Target: acyloxyacyl hydrolase from Rhodospirillaceae bacterium (the sequence may be one domain of it).

Target sequence: MNANRVAVWLFFGVLTFGIAPGKAAAQGDSDLLTLSAGIFDFGREEFRAGEFRLEYRMGDPILWFVKPMAGMMTTTEGSFYGYGGFGIDLYFGRAKSIVITPSFNVGYYAYGDGKDLGNEVEFRSGIEAAYRFKNHSRVGFAIQHMSNAGLGVKNPGEESMVFTYSHPVNFFGN

Starting binder, a 70-residue minibinder: IEFDLDDEDEERALTLALQLMAAMANGDRESAEELVDELAEVAAGGDGDGAGEDAEQLRTALLMVLDPWF

Folding the sequences together gives this model.
Amino acid sequence: MNANRVAVWLFFGVLTFGIAPGKAAAQGDSDLLTLSAGIFDFGREEFRAGEFRLEYRMGDPILWFVKPMAGMMTTTEGSFYGYGGFGIDLYFGRAKSIVITPSFNVGYYAYGDGKDLGNEVEFRSGIEAAYRFKNHSRVGFAIQHMSNAGLGVKNPGEESMVFTYSHPVNFFGN
Amino acid sequence: IEFDLDDEDEERALTLALQLMAAMANGDRESAEELVDELAEVAAGGDGDGAGEDAEQLRTALLMVLDPWF
Repeated sequence: MNANRVAVWLFFGVLTFGIAPGKAAAQGDSDLLTLSAGIFDFGREEFRAGEFRLEYRMGDPILWFVKPMAGMMTTTEGSFYGYGGFGIDLYFGRAKSIVITPSFNVGYYAYGDGKDLGNEVEFRSGIEAAYRFKNHSRVGFAIQHMSNAGLGVKNPGEESMVFTYSHPVNFFGN
Repeated sequence: IEFDLDDEDEERALTLALQLMAAMANGDRESAEELVDELAEVAAGGDGDGAGEDAEQLRTALLMVLDPWF
């Protein structure tokens, strides 16, 4: 009981300190480190699993609206998805407190003991609605769909629901 | 892309974005595509130099988002 509890508290303490120095967020669009948790394939019981994501979102757009992103996802059944793509942040209000973010990603999916999606190359589309705080962090909710777009013999797909937390970071100085 | 909710057109953009999310959640492709068209027009501003190209770029990117969804 002792060592494992200490490790958990130290882990949270390190995460807290690691997040706190993200001061660059005060001056505009921030890069974000996003953690997500929710339900993989929520509409069906056979392969429904817990889903977790770690994702990096660039704050500076290309083509005036395209914000690059990359990340990884795993499930409680051992599925893995490594991906890259973009999001489109739609900010609302003078304080930019409401952000709706459609996203598109492509990547590599390994189903482990989970749902076979019919191909390793998988596309993921989604949309997130989030509240954005003055320090530029966000809390939100997203729905997402994975599809191989017919590259496989079958394309069963999956839908996910996740809660998201995004924290501003400054790894690239701008 | 930033919308100031003081402007009626920009307040409509929030409604369109929320309706887009709802149309995606409901599997309503036709509504989602119409909402993408409207949202792209509002976001690009509609009447500046290059606004037609900006709207088309945004529409294309949003349709890329929708394509795997449906």

Nothing here was measured in a laboratory: the structures, the contacts and the score of every mutant are all computed predictions.

## Mutant 1: aspartate 6 to arginine

The first mutant carried a single mutation in the loop after the binder's first strand, aspartate 6 to arginine. It scored far above the starting design and became the reference.

In the starting design, Asp6 made only slight contact with the target's Arg94. The new Arg6 had no steady contact with the target at all. The binder's pose shifted, and Glu10 on its first helix now touched the target's Phe92, Gly93 and Ile98. In exchange, Ile1 lost Trp64, Leu5 lost Gly93 and Leu14 lost Phe92. The contacts do not explain so large a gain: an acidic side chain near Arg94 looks favorable on charge alone, and its replacement touched nothing.

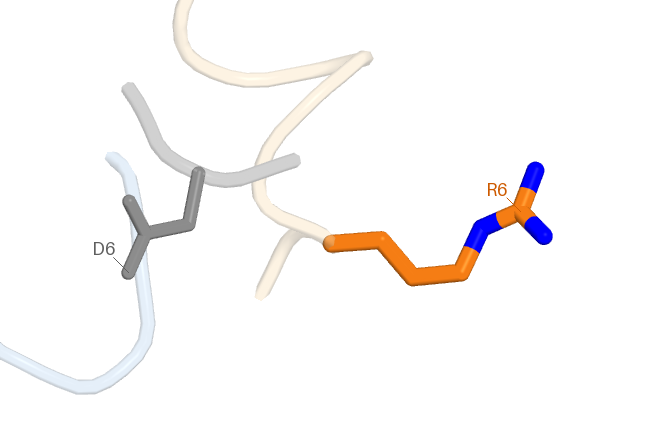
Aspartate 6 to arginine, with the old side chain in gray and the new one in orange; the target is blue, but none of its residues is close enough to be drawn. Here and below, any dashes link polar atoms that lie close in one sampled model; the description keeps to bonds found in a majority of the models.

## Mutant 2: phenylalanine 3 to tyrosine, alanine 13 to lysine, leucine 62 to lysine

This mutant combined three mutations: phenylalanine 3 to tyrosine on the first strand, alanine 13 to lysine on the first helix and leucine 62 to lysine on the third. It scored far below the reference, which was kept.

In the reference, the binder's Phe3 lay against the target's Leu90 and Phe92, and its backbone paired with Tyr91 and Gly93. Ala13 touched Phe92, while Leu62 sat against Pro102 and Ile127. The mutant's predicted pose was too uncertain for its contacts to be read. Placing the charge of a lysine against nonpolar residues such as Pro102 and Ile127 is a plausible cause, but the three mutations were never separated.

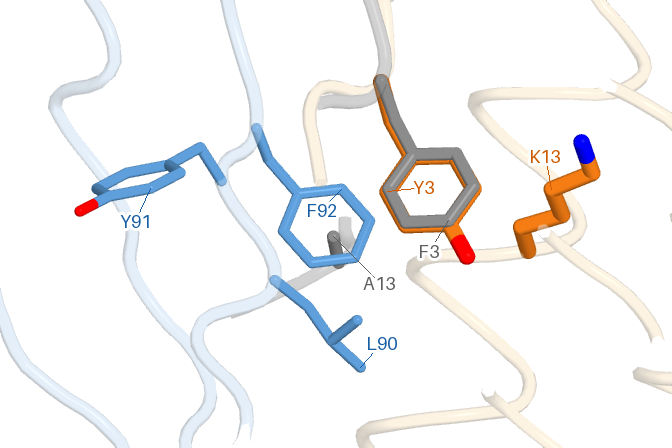
Phenylalanine 3 to tyrosine and alanine 13 to lysine, shown near the target's Leu90, Tyr91 and Phe92.

## Mutant 3: isoleucine 1 to methionine

Here the binder's first residue, at the start of the edge strand, went from isoleucine 1 to methionine. The mutant scored below the reference and was not carried forward.

Ile1 had touched the target's Phe65 and Leu90, with backbone hydrogen bonds to Asp89 and Tyr91. Met1 kept Phe65 and the bond to Asp89 but lost the other two partners. Farther along, Phe3 lost its backbone bond to Gly93 and Gln57 lost Phe65, while Met64 gained Trp9. Both side chains are nonpolar, so the drop may owe more to the weakened strand pairing than to a change in chemistry.

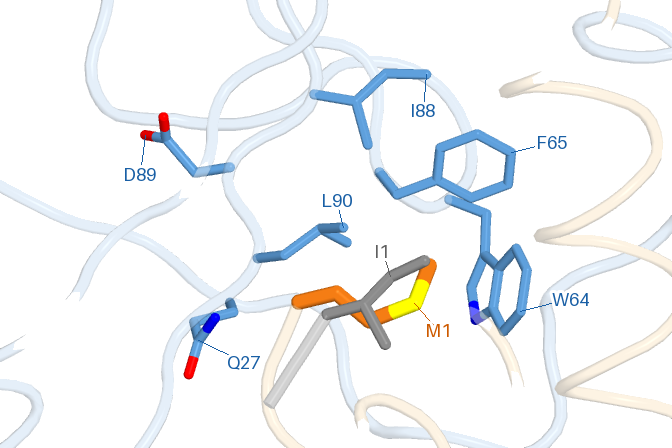
Isoleucine 1 to methionine, with the target's Gln27, Trp64, Phe65, Ile88, Asp89 and Leu90.

## Mutant 4: leucine 14 to histidine, glutamate 53 to alanine, leucine 62 to phenylalanine

Three mutations were made together: leucine 14 to histidine on the first helix, and glutamate 53 to alanine and leucine 62 to phenylalanine on the third. The result scored below the reference, which stayed in place.

The binder's residue 14 touched the target's Ile98 both before and after, and residue 53 had no steady contact in either case. Phe62 kept Pro102 and Ile127 and added Leu90 and Ile100. Meanwhile Leu39, on the binder's second helix, lost its contacts with Phe92 and Ile100. The larger ring at position 62 may have crowded Leu39 away, though this mutant alone cannot show which mutation was responsible.

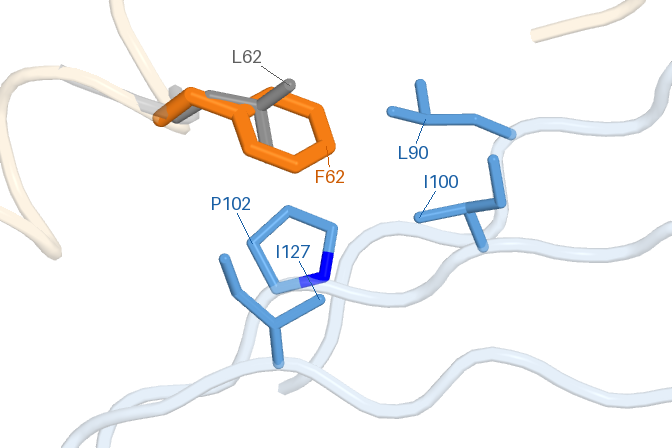
Leucine 62 to phenylalanine in the triple mutant, with the target's Leu90, Ile100, Pro102 and Ile127.

## Mutant 5: leucine 62 to phenylalanine

Leucine 62 to phenylalanine was then made alone. This mutant, too, scored below the reference and was set aside.

The contact changes matched those of the previous mutant. Phe62 reached the target's Leu90 and Ile100 as well as Pro102 and Ile127, and the binder's Leu39 again lost Phe92 and Ile100. This isolates the mutation: by itself it lowers the score and accompanies the loss of Leu39's contacts. The likely reason is size, since phenylalanine is as nonpolar as leucine but bulkier.

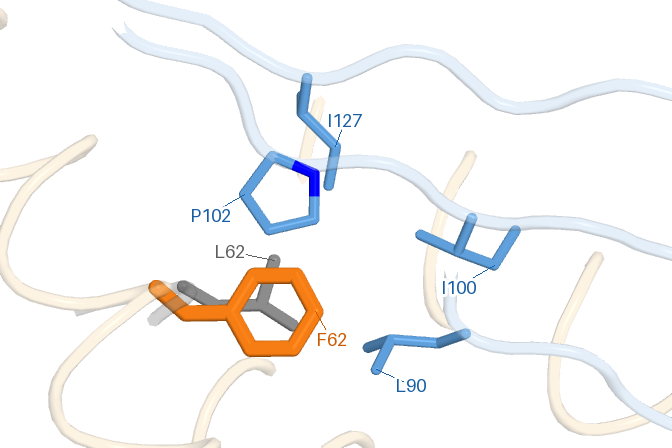
Leucine 62 to phenylalanine on its own, with the target's Leu90, Ile100, Pro102 and Ile127.

## Mutant 6: glutamate 10 to histidine, methionine 24 to tyrosine, alanine 61 to phenylalanine

Glutamate 10 to histidine and methionine 24 to tyrosine, both on the first helix, were joined with alanine 61 to phenylalanine on the third. The triple mutant scored far below the reference, which did not change.

Beforehand, the binder's Glu10 touched the target's Phe92, Gly93 and Ile98. Met24 lay against Ile127 and Ile143, and the small Ala61 only grazed Ile88, Pro102 and Phe104. Afterward the pose could not be predicted with confidence, so the new contacts are unknown. Two of the mutations put larger, aromatic side chains at the interface, and bulk may have been the problem, but no single one can be blamed.

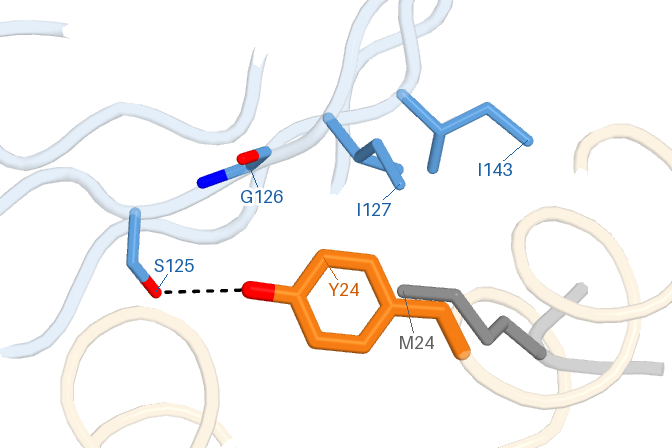
Methionine 24 to tyrosine, with the target's Ser125, Gly126, Ile127 and Ile143.

## Mutant 7: glutamine 57 to histidine

On the third helix, glutamine 57 was mutated to histidine. The mutant scored level with the reference, and the reference was retained.

Gln57 had rested on the target's Phe65, and His57 did the same. No other contact changed. Both side chains are polar and of moderate size, which may be why the exchange made little difference.

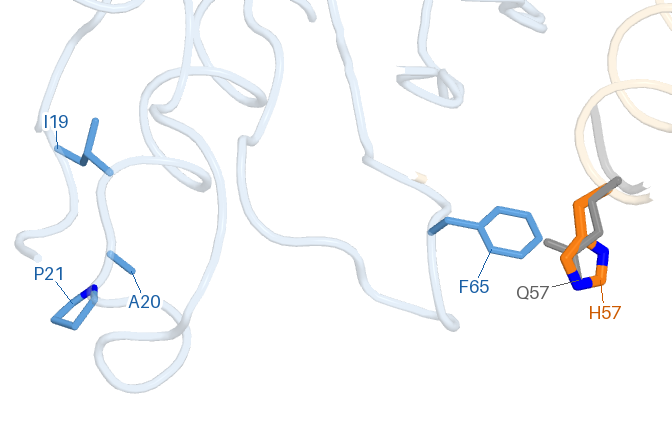
Glutamine 57 to histidine, with the target's Ile19, Ala20, Pro21 and Phe65.

## Mutant 8: aspartate 67 to asparagine

Near the end of the third helix, aspartate 67 became asparagine, a change that removes a negative charge while nearly preserving size. The mutant scored far below the reference and went no further.

Neither Asp67 nor Asn67 had a steady contact with the target, yet the pose shifted. The binder's Ile1 gained Trp64, and Leu14 and Ala17 gained Phe92. Glu10 lost Gly93 and Ile98, and Ala13 lost Phe92. This exchange of contacts does not account for so large a drop, and the cause remains open.

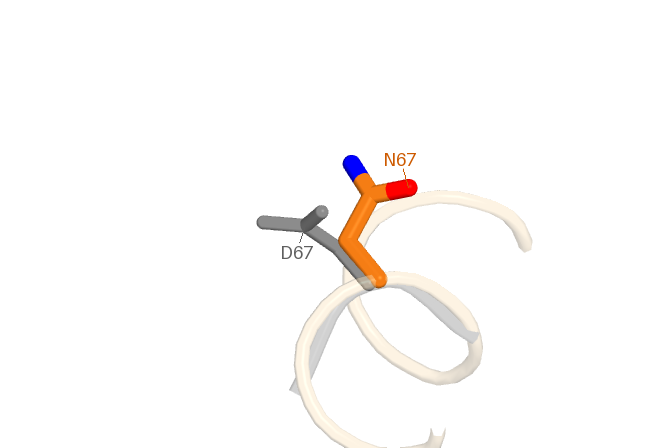
Aspartate 67 to asparagine; no target residue is close enough to be drawn.

## Mutant 9: glutamate 10 to alanine

The next mutation, glutamate 10 to alanine, shortened a side chain on the first helix and removed its charge. This mutant scored above the reference and took its place.

Glu10 had touched the target's Phe92, Gly93 and Ile98, whereas Ala10 kept only Phe92. The binder's Leu5 gained a backbone hydrogen bond with Arg94. Fewer contacts at position 10 therefore came with a better score. One reading is that an uncharged residue suits the nonpolar surface of Phe92 and Ile98 better than a glutamate does.

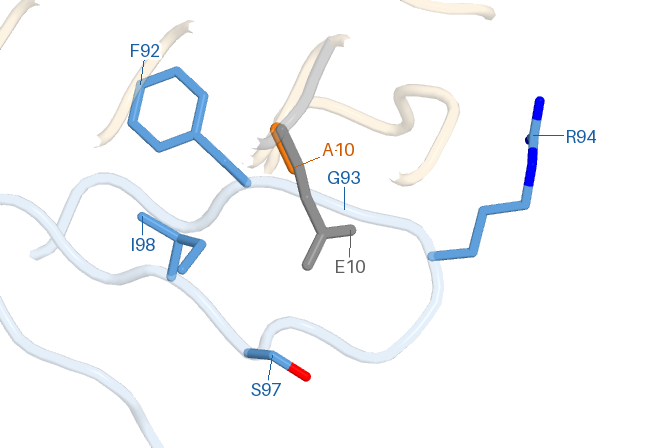
Glutamate 10 to alanine, with the target's Phe92, Gly93, Arg94, Ser97 and Ile98.

## Mutant 10: alanine 61 to valine

Alanine 61 to valine made a modest increase in size on the third helix. It scored about level with the reference, which remained the design to beat.

Ala61 had touched the target's Pro102; Val61 kept that contact and added Ile88. Asp4 on the binder gained a contact with Arg94, while Leu62 lost Ile127. The small nonpolar gain at position 61 may have been offset by the loss at its neighbor.

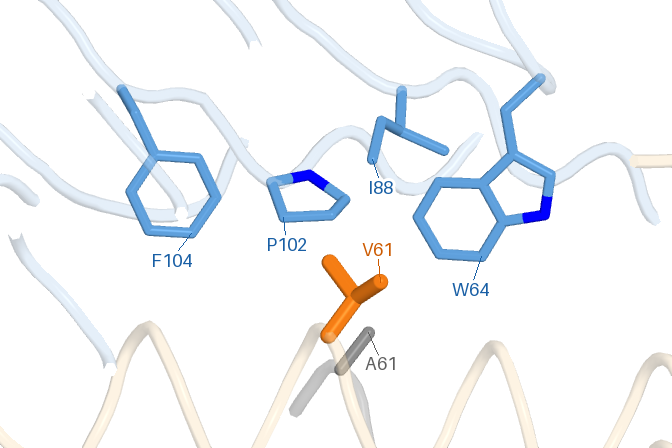
Alanine 61 to valine, with the target's Trp64, Ile88, Pro102 and Phe104.

## Mutant 11: phenylalanine 3 to serine

Phenylalanine 3 to serine replaced a large aromatic side chain in the binder's edge strand with a small polar one. The mutant scored below the reference and was dropped.

Phe3 had lain on the target's Leu90 and Phe92 while its backbone paired with Tyr91 and Gly93. Ser3 kept no steady contact, and the pose shifted. Glu2 lost Lys96, Met24 lost Ile127 and Leu39 lost Ile100. New contacts appeared: Asp7's side chain hydrogen-bonded to the backbone of Arg94, Ala10 touched Ile98 and Val42 touched Phe92. They did not make up the difference, probably because serine offers little nonpolar surface to Leu90 and Phe92.

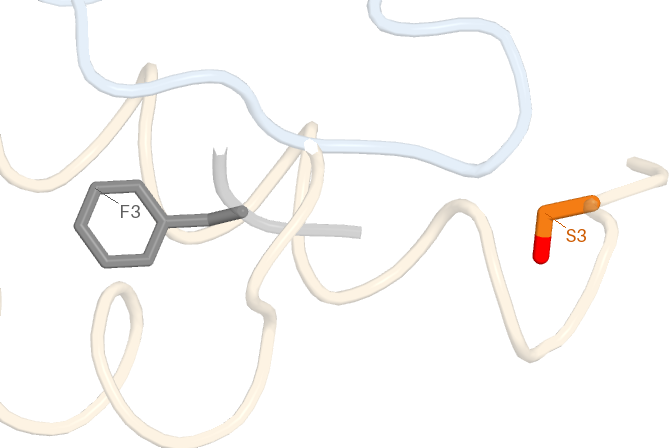
Phenylalanine 3 to serine; no target residue is close enough to be drawn.

## Mutant 12: alanine 10 to threonine

Position 10 was revisited with alanine 10 to threonine. The score was level with that of the reference, and Ala10 was kept.

Thr10 touched the target's Phe92, Gly93 and Ile98, where Ala10 had touched Phe92 alone. Elsewhere on the binder, Leu5 lost its backbone bond with Arg94 and Met24 lost Ile143. Threonine, like alanine, is small and uncharged, which may be what this position requires.

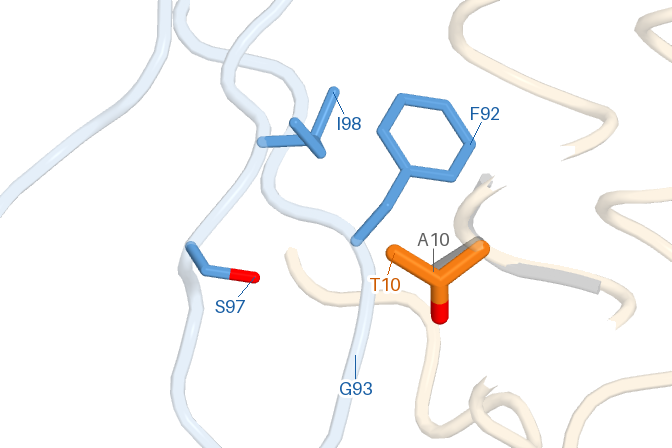
Alanine 10 to threonine, with the target's Phe92, Gly93, Ser97 and Ile98.

## Mutant 13: isoleucine 1 to methionine, arginine 6 to proline, proline 68 to alanine

This mutant brought back isoleucine 1 to methionine and added arginine 6 to proline in the loop and proline 68 to alanine near the end of the third helix. It scored above the reference and replaced it.

This time Met1 kept everything Ile1 had: the target's Phe65 and Leu90, and the backbone bonds with Asp89 and Tyr91. Residue 6 only brushed Arg94 before and after. The backbone of Pro68 had hydrogen-bonded to His145; Ala68 merely came near Ser125 and His145. The contacts show no clear source for the gain. Methionine 1 alone had scored lower in an earlier reference, so the improvement belongs to the combination and not to any one mutation.

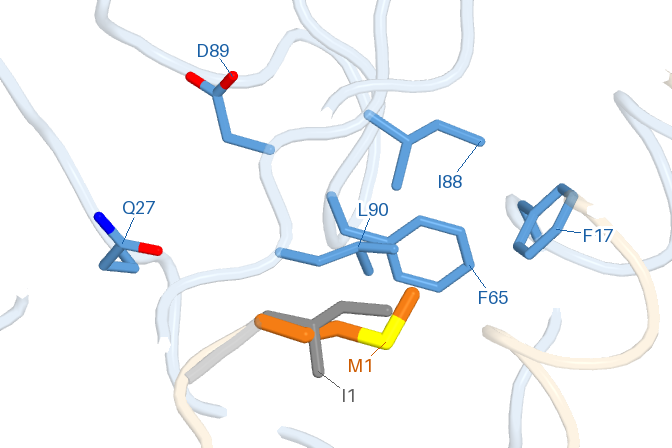
Isoleucine 1 to methionine in the triple mutant, with the target's Phe17, Gln27, Phe65, Ile88, Asp89 and Leu90.

## Mutant 14: glutamine 57 to asparagine

Glutamine 57 to asparagine shortened a polar side chain on the third helix. The mutant scored about level with the reference, which was left unchanged.

Gln57 had touched the target's Trp64 and Phe65, but the shorter Asn57 only skimmed Phe65. As with histidine at this position, the score hardly moved, which suggests that contacts here contribute little to it.

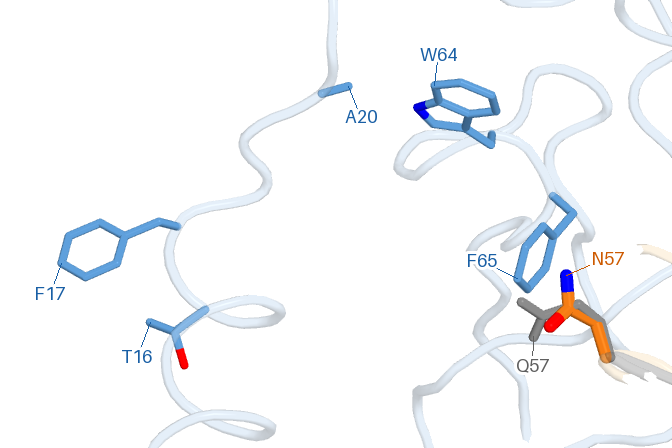
Glutamine 57 to asparagine, with the target's Thr16, Phe17, Ala20, Trp64 and Phe65.

## Mutant 15: leucine 5 to glutamine

Leucine 5 to glutamine exchanged a nonpolar side chain for a polar one just after the binder's first strand. It scored below the reference, which was retained.

Leu5 had rested on the target's Phe92, with a backbone hydrogen bond to Arg94. Gln5 held neither. The binder's Asp4 and Asp47 both lost their salt bridges with Arg94, and Leu58 lost Phe92. Ala10 gained Ile98, and Val42 and Ala43 gained Phe92, without restoring the score. A polar side chain is probably a poor match for Phe92.

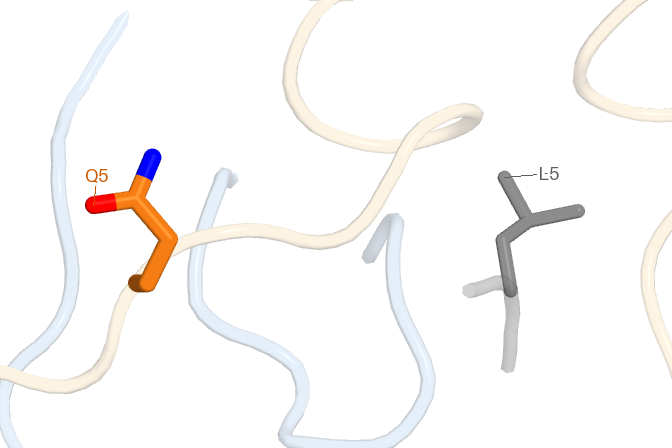
Leucine 5 to glutamine; no target residue is close enough to be drawn.

## The final design

The best design overall was mutant 13, which scored far above the starting design. It differs from the start at four positions: methionine 1, proline 6, alanine 10 and alanine 68.

Final binder: MEFDLPDEDAERALTLALQLMAAMANGDRESAEELVDELAEVAAGGDGDGAGEDAEQLRTALLMVLDAWF

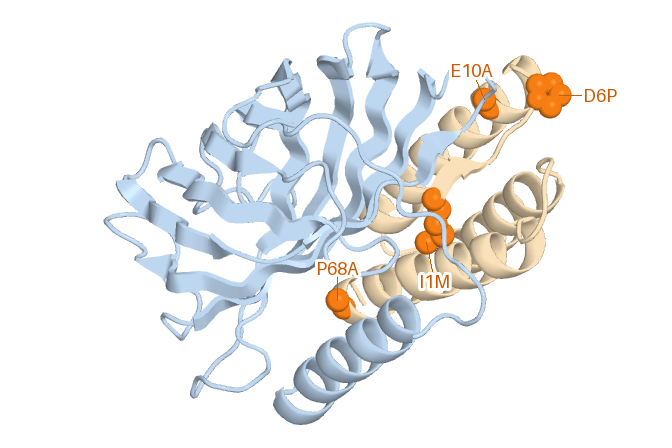
The whole final complex, with the target in pale blue, the binder in pale orange and the side chains that differ from the start as orange spheres.

## What this target wants from a binder

The predictions favor a binder whose first strand pairs with the target's exposed strand at Asp89, Tyr91 and Gly93. Position 3 should be a large nonpolar residue facing Leu90 and Phe92: phenylalanine served, and serine cost score. Position 5 should also be nonpolar, since glutamine there lost Phe92. Position 1 is less settled, because methionine scored lower alone but was part of the best combination.

Around this strand, acidic residues match the target's basic ones. In the final model, Glu2 pairs with Lys96, Asp4 and Asp47 with Arg94, and Asp54 with Lys23. These four were never mutated, so their value is inferred from the contacts.

On the first helix, position 10 favors a small, uncharged residue; alanine and threonine scored alike, and alanine beat glutamate. Met21 and Met24 cover the nonpolar patch around Ile127 and Ile143. On the third helix, leucine suits position 62 against Pro102 and Ile127, and phenylalanine is best avoided there. Position 61 accepts alanine or valine, and position 57 tolerates glutamine, histidine or asparagine.

Some cautions are weaker. Lysine at positions 13 and 62, and aromatic residues at 24 and 61, appeared only in combinations that scored far lower, so their separate effects are unknown. Aspartate 67 is best kept, although the contacts do not show why. Arginine at position 6 was a large improvement over aspartate, equally without a visible reason, and the proline that followed it was tested only alongside other mutations.